Tuning a helical minibinder against a RelE/ParE family toxin

The starting design is an 86-residue minibinder that lays two helices against a bacterial toxin of the RelE/ParE family, part of a type II toxin-antitoxin system.

Target sequence: MSYFFADAARVEHLEHVAYYEEQRPGLGARYLAAFDVAMAKVCESPERYRVEHAPGIRRFRIPGFPYNILYRLAETEIEVLAVAPHRRRPGYWLGRI

Starting design: QRRRRRLSRKERRRLRRYEKIARKIRRAIFAIRYLIKEVERERQRGGSPERRRRSRRQFERLFRKYLKEFAELLEEFRELVEEDLQ

Modelled complex:
């Protein structure tokens, strides 16, 4: 199954990539690799993980980084609604639905 | 790497300003290179015409954001060099 980003989710994902690379050369690449591992698991079994918010919004943690992927099934694809830092207010992304 | 002579407090402060610009350039280049890879992945993946149009708008918007950041960094660099070569 494939995935796509909501507009705001793509913006914040790229901001995280840039943030980590600014901290240390190569750290952006490690973040991206972890994101890819997380998304591969989500795309393999998208309904395996419990619903965190109605309607049908699920959460999956990026291994080794303090971020959660918030996603939902949109027809035959997965929509990434947010790449949410653990420190942000829960549900800050609800306006993107 | 660098010479071993001691730098004044003023010289160290100026050098840190240039180094900060360099770090911001590095992260911006990395982000743009990743964005280019994402464009290629989207091209190969296909998807509906609607999805592809949305992705194109997302990529264009993000690319313009980083071009603006480069322009701002260039101006900051010019100001620093102007101060140093007066």
């Amino acid at each position: 199954m494939s995935y796509f980003f909501a507009d705001a989710a793509r913006v914040e994902h790229l901001e995280h990539v840039a943030y980590y690379e600014e901290q240390r050369p190569g750290l952006g690449a490690r973040y991206l690799a972890a994101f890819d591992v997380a998304m591969a698991k989500v795309c393999e079994s998208p309904e395996r993980y419990r619903v965190e918010h109605a309607p049908g919004i699920r959460r999956f943690r990026i291994p080794g980084f303090p971020y959660n992927i918030l996603y939902r099934l949109a027809e035959t694809e997965i929509e990434v609604l947010a790449v949410a830092p653990h420190r942000r207010r829960p549900g800050y992304w609800l306006g993107r639905i | 790497q660098r010479r071993r002579r001691r730098l004044s407090r003023k010289e160290r402060r100026r050098l840190r300003r240039y180094e900060k610009i360099a770090r911001k350039i590095r992260r911006a280049i990395f982000a743009i290179r990743y964005l280019i890879k994402e464009v290629e992945r989207e091209r190969q993946r296909g998807g509906s015409p609607e999805r592809r149009r949305r992705s194109r708008r997302q990529f264009e918007r993000l690319f313009r954001k980083y071009l603006k950041e480069f322009a701002e960094l260039l101006e900051e660099f010019r100001e620093l060099v102007e101060e140093d070569l007066q």

All structures and effects described here come from computation, not from experiment.

On the binder's first helix, Phe30, Ala31 and Tyr34 cover a nonpolar patch that includes target Leu14, Val17 and Leu32, while Arg26 and Arg27 pair with target Glu21 and Glu22. The second helix sets Leu62 against target Val11 and Leu14, flanked by salt bridges to target Asp7 and Glu15. Each mutant is made from the working design, the best one so far, and compared with it.

The first mutant changes binder Lys24, which only grazes target Glu22, to Arg. Carrying this mutation, the binder is predicted to bind far worse, so Lys24 stays. The arginine also just brushes Glu22, and binder Arg27 loses contact with target Glu21. These small shifts do not explain so large a loss.

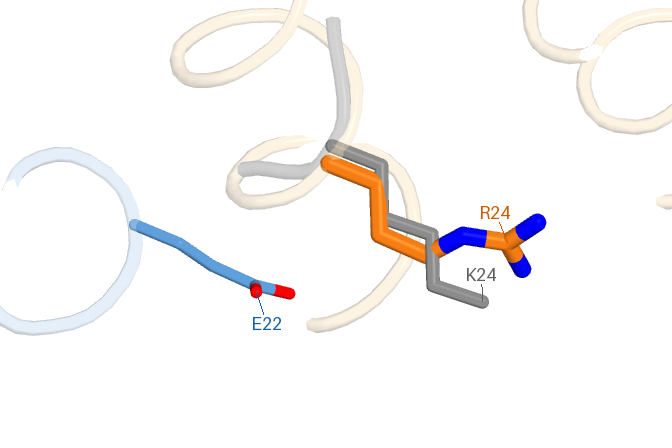
Lys24 to Arg beside target Glu22, with the old side chain gray, the new one orange and target residues blue. Here and below, any dashes link polar atoms that lie close in one sampled model; only those that persist from model to model count as bonds in the text.

On the second helix, Arg54 goes to Leu and Gln58 to Arg. Arg54 pairs with target Asp7, while Gln58 hydrogen-bonds to target Asp7, Arg10 and the Phe5 backbone. This mutant's modelled binding falls far below the working design's. Leu54 makes no lasting contact, and Arg58 pairs with Asp7 and touches target Phe4. One salt bridge probably cannot replace the lost polar network, though the two mutations cannot be judged separately.

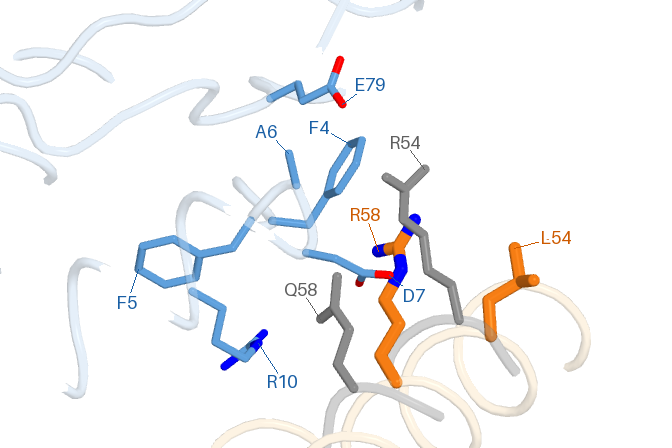
Arg54 to Leu and Gln58 to Arg, with target Phe4, Phe5, Asp7 and Arg10.

Binder Ala31 rests on target Leu14. If it is changed to Val, binding is expected to improve, and this mutant becomes the working design. The valine lies against target Ala18 instead. Its two extra methyl groups probably fill more of the space beside this nonpolar stretch of target helix.

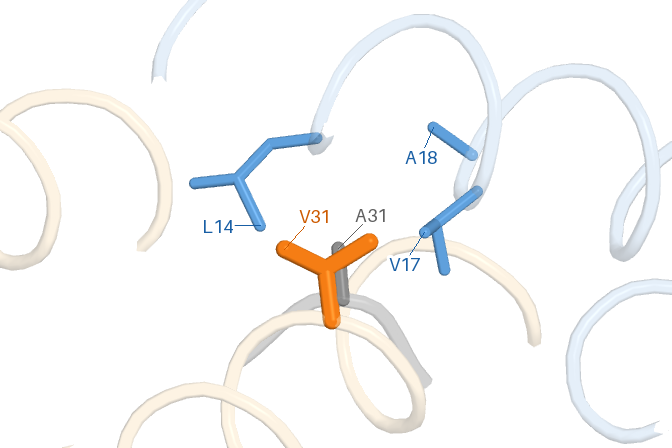
Ala31 to Val, with target Leu14, Val17 and Ala18.

The binder is next changed by Arg61 to Phe and Leu62 to Gln. Arg61 hardly reaches target Asp7, and Leu62 lies against target Arg10 and Leu14. What follows is a predicted gain in binding, and both are kept. Phe61 covers target Val11, Gln62 touches Arg10, Val11 and Leu14, and binder Tyr66 gains a hydrogen bond to the Leu14 backbone. Better burial of Val11 may help, but neither mutation can take sole credit.

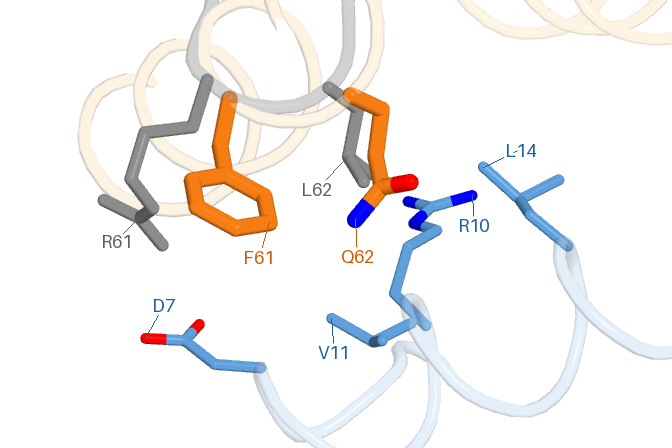
Arg61 to Phe and Leu62 to Gln, with target Asp7, Arg10, Val11 and Leu14.

Phe30 to Leu is combined with Arg57 to Leu. The Phe30 ring spans target Val17, Glu21, Gly28, Ala29 and Leu32, and Arg57 pairs with target Asp7. With both mutations present, computed binding appears diminished, and the pair is dropped. Leu30 falls short of Ala29 and Leu32, and Leu57 has no stable partner. The smaller nonpolar footprint, the lost charge or both could be responsible.

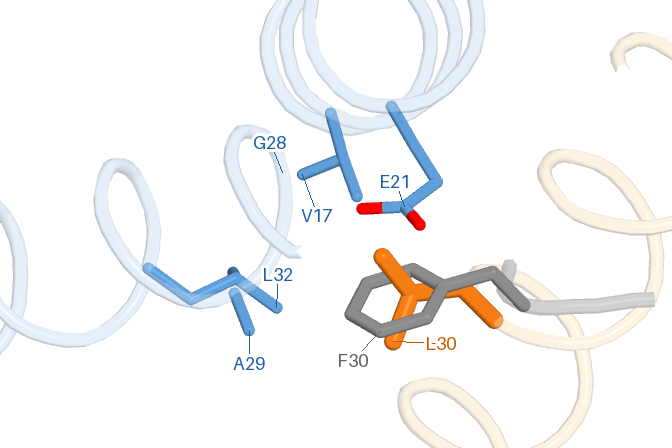
Phe30 to Leu, with target Val17, Glu21, Gly28, Ala29 and Leu32.

On the first helix, Ala22 goes to Asn and Arg27 to Ala. Ala22 makes no regular contact, whereas Arg27 lies across target Ala18, Glu21 and Glu22, forming a salt bridge with the last. Following these mutations, the binder is predicted to bind more strongly, and both are carried forward. Asn22 remains off the interface. Ala27 touches the same three residues without the salt bridge, while binder Arg26 gains packing against Glu21 and binder Val31 against target Val17. A smaller side chain may let the helices settle together, although Asn22 could contribute indirectly.

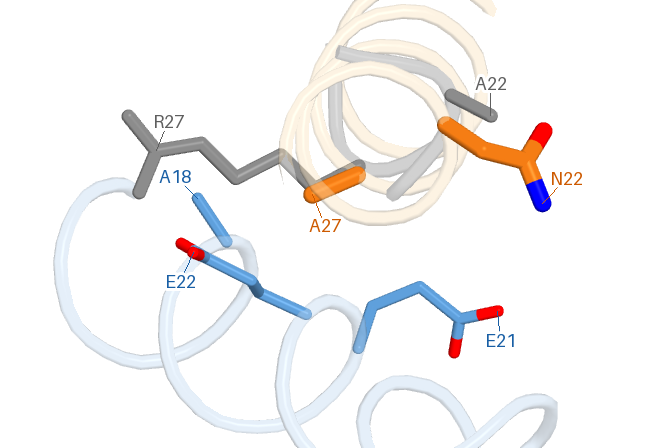
Ala22 to Asn and Arg27 to Ala, with target Ala18, Glu21 and Glu22.

Binder Arg45 and Gly47 both change to Ser. Arg45 hydrogen-bonds to the backbone of target Tyr3, and Gly47 sits in a loop without a target partner. In the model, this mutant binds like the working design and is not adopted. Neither serine holds a contact, which suggests that the Arg45 hydrogen bond is dispensable.

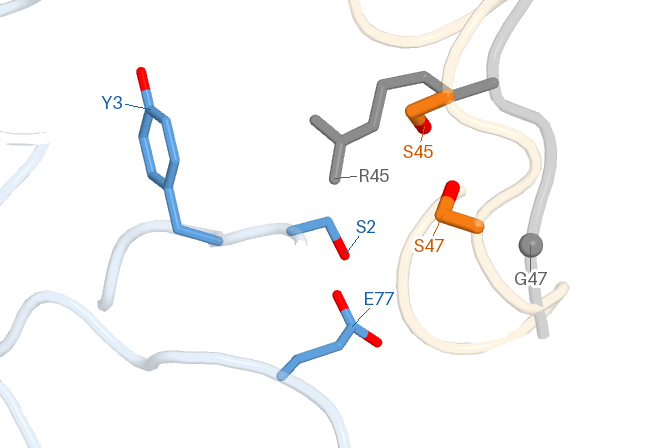
Arg45 to Ser and Gly47 to Ser, with target Ser2, Tyr3 and Glu77.

Another mutant joins Phe59 to Ile with Lys65 to Arg. Phe59 leans on target Arg10, and Lys65 pairs with target Glu15. Its predicted binding greatly underperforms the working design. The binder docks differently, with Ile59 out of steady contact and Arg65 against the likewise positive Arg10. Trading attraction for repulsion is probably costly, though this pair alone cannot show which mutation moves the binder.

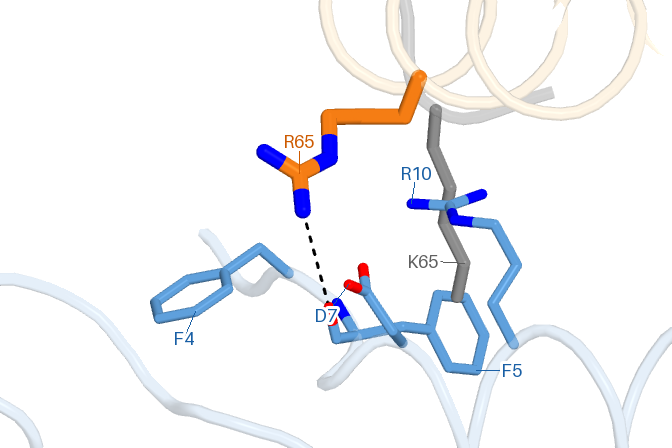
Lys65 to Arg, with the old binder overlaid on the new pose near target Phe4, Phe5, Asp7 and Arg10.

Phe59 to Ile is now paired with Phe61 to Arg, removing the rings that touch target Arg10 and Val11. If both are introduced, binding is expected to stay about the same, and the working design stands. Ile59 still reaches Arg10, and Arg61 pairs with target Asp7 as binder Arg57 lets go of it. Phe61 thus seems replaceable, and Asp7 appears able to switch partners.

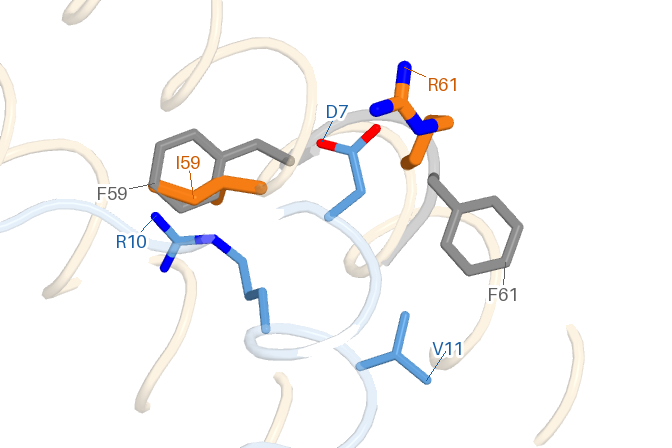
Phe59 to Ile and Phe61 to Arg, with target Asp7, Arg10 and Val11.

The binder is changed by Arg51 to Gln along with Phe59 to Ile. Arg51 forms a salt bridge with target Glu77, and Phe59 meets target Arg10. The computed result is no net effect, so neither is kept. Gln51 rests against target Phe4 and Glu77, and Ile59 stays on Arg10. The salt bridge may be worth little, as is common for those exposed to water.

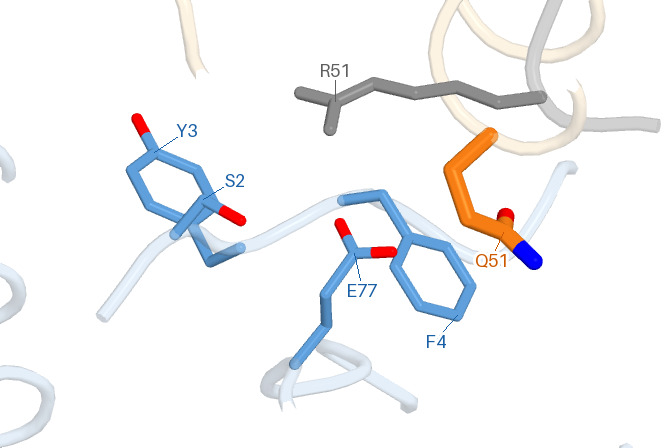
Arg51 to Gln, with target Ser2, Tyr3, Phe4 and Glu77.

Phe30 to Leu and Arg51 to Gln together replace the ring on the target's nonpolar patch and the partner of target Glu77. In their presence, modelled binding appears unaffected. Leu30 again misses target Ala29 and Leu32, and Gln51 only skims Glu77. Leucine therefore seems tolerable here, hinting that the earlier loss involved Arg57 to Leu, although the working design has changed since then.

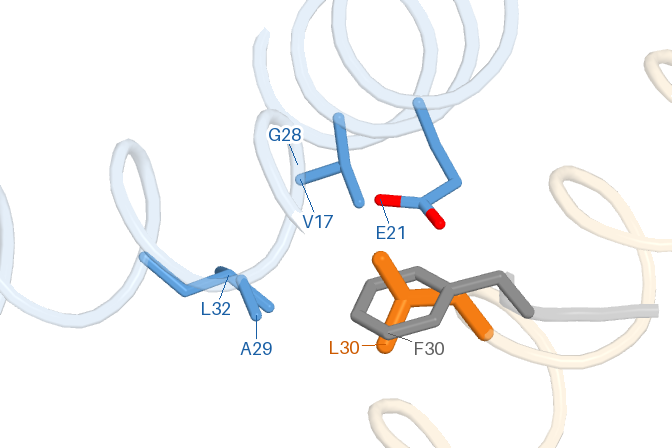
Phe30 to Leu, shown among target Val17, Glu21, Gly28, Ala29 and Leu32.

Phe30 to Leu is then combined with Gln62 to Asn. Phe30 covers the same patch, and Gln62 touches target Arg10, Val11 and Leu14. Following both mutations, the binder is predicted to bind about as strongly as before, and neither is retained. Leu30 keeps target Val17, Glu21 and Gly28, while Asn62 keeps only Leu14. The extra reach of the larger side chains apparently adds little, or is offset by new contacts such as those of binder Arg41 with target Tyr3.

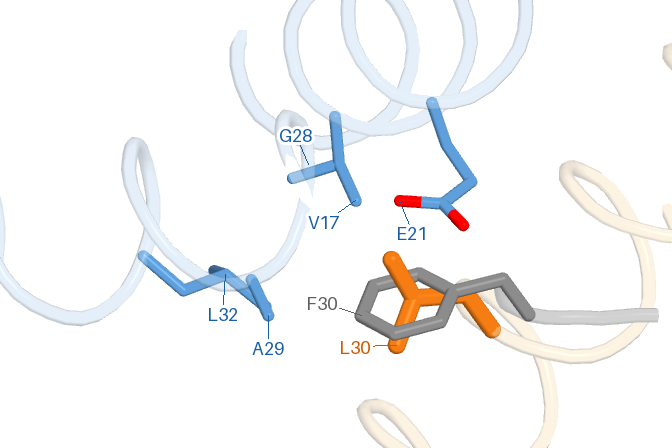
Phe30 to Leu, beside target Val17, Glu21, Gly28, Ala29 and Leu32.

Phe59, the neighbor of target Arg10, is changed to Ile on its own. Carrying this mutation, the binder is computed to bind like the working design, so Phe59 stays. Ile59 preserves the contact, suggesting that Arg10 does not need an aromatic ring here.

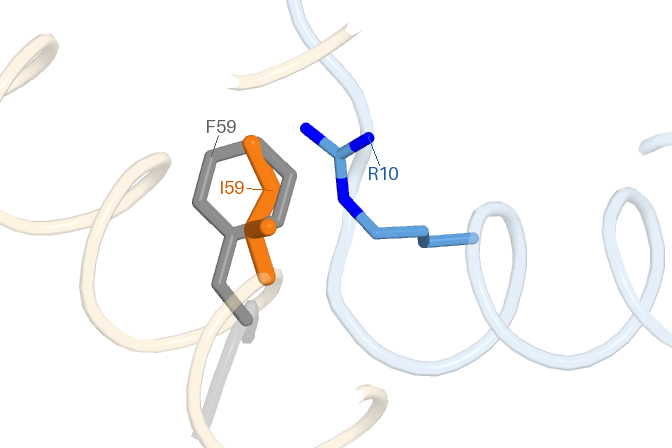
Phe59 to Ile, with target Arg10.

On the first helix, Arg26 goes to Phe and Val31 to Asp. Arg26 pairs with target Glu21, hydrogen-bonds to the backbone of target Glu21 and Glu22, and touches target Pro25. Val31 now contacts target Leu14, Val17 and Ala18. This mutant's predicted binding is far below that of the working design. Phe26 finds no lasting partner, and Asp31 retains only Ala18. Losing a polar anchor and placing a carboxylate on a nonpolar surface are both plausible costs, but their shares are unknown.

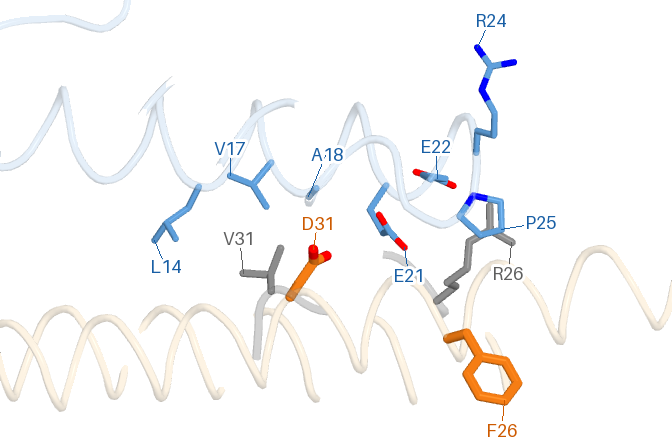
Arg26 to Phe and Val31 to Asp, with target Leu14, Val17, Ala18, Glu21, Glu22 and Pro25.

Binder Phe30 covers the nonpolar patch, and Arg45 bonds to the backbone of target Tyr3. If both are changed to Val, binding is expected to hold roughly level, and the working design is retained. Val30 touches only target Glu21, and Val45 meets target Ser2. The contacts do not readily explain this tolerance, but the ring seems less important than its footprint suggests.

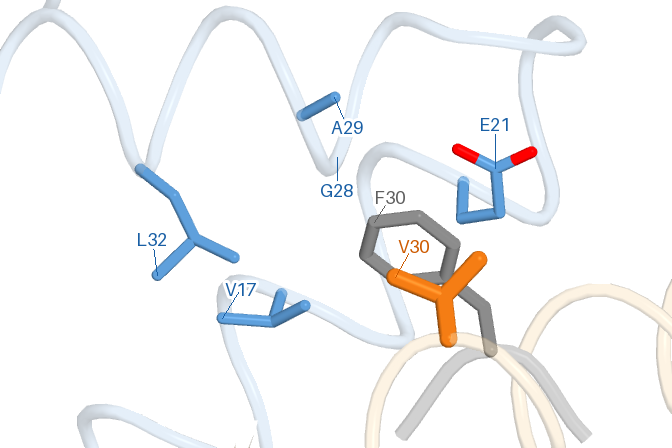
Phe30 to Val, with target Val17, Glu21, Gly28, Ala29 and Leu32.

The binder is changed by Lys65 to Arg alone, replacing the partner of target Glu15. What follows is a large predicted impairment. The binder again shifts its pose, leaving Arg65 without the salt bridge and near the positive target Arg10. Since Phe59 to Ile alone is neutral, Arg65 probably also accounts for the loss when the two are combined. Its broader charged group may not fit where the lysine does.

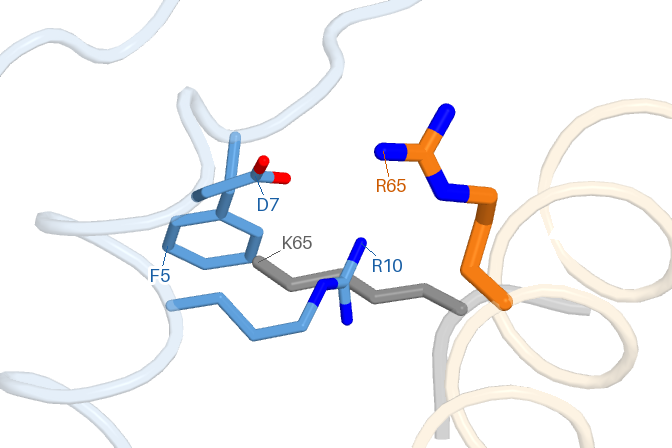
Lys65 to Arg, with the old binder overlaid on the new pose near target Phe5, Asp7 and Arg10.

The best design carries Ala22 to Asn, Arg27 to Ala, Ala31 to Val, Arg61 to Phe and Leu62 to Gln. It is predicted to bind far better than the starting design, and its interface is modelled with confidence.

Final design: QRRRRRLSRKERRRLRRYEKINRKIRAAIFVIRYLIKEVERERQRGGSPERRRRSRRQFEFQFRKYLKEFAELLEEFRELVEEDLQ

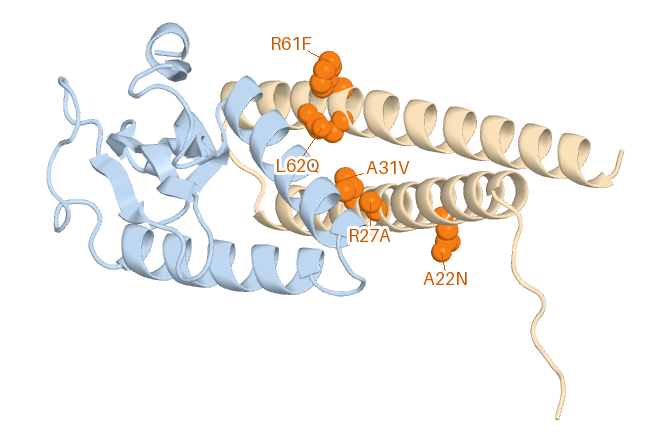
The final complex, with the target pale blue, the binder pale orange and side chains that differ from the start as orange spheres.

Against this target, the predictions favor compact nonpolar side chains, binder Ala27 and Val31, along the target helix from Leu14 to Glu22. They also favor Phe61 and Gln62 as a pair over target Val11, though neither appears indispensable. Around this center, they favor keeping the polar anchors: Arg26 at target Glu21, Arg54, Arg57 and Gln58 around target Phe4 and Asp7, and Lys65 at target Glu15. Of these anchors, only Lys65 is tested alone.

Binder positions 30 and 59 accept smaller nonpolar residues in most combinations tried, and positions 45 and 51 seem not to need a charge. The predictions argue against stripping the anchors, probably against an acidic residue at 31, and strongly against arginine at 24 or 65, where preserving the charge is not enough to preserve modelled binding.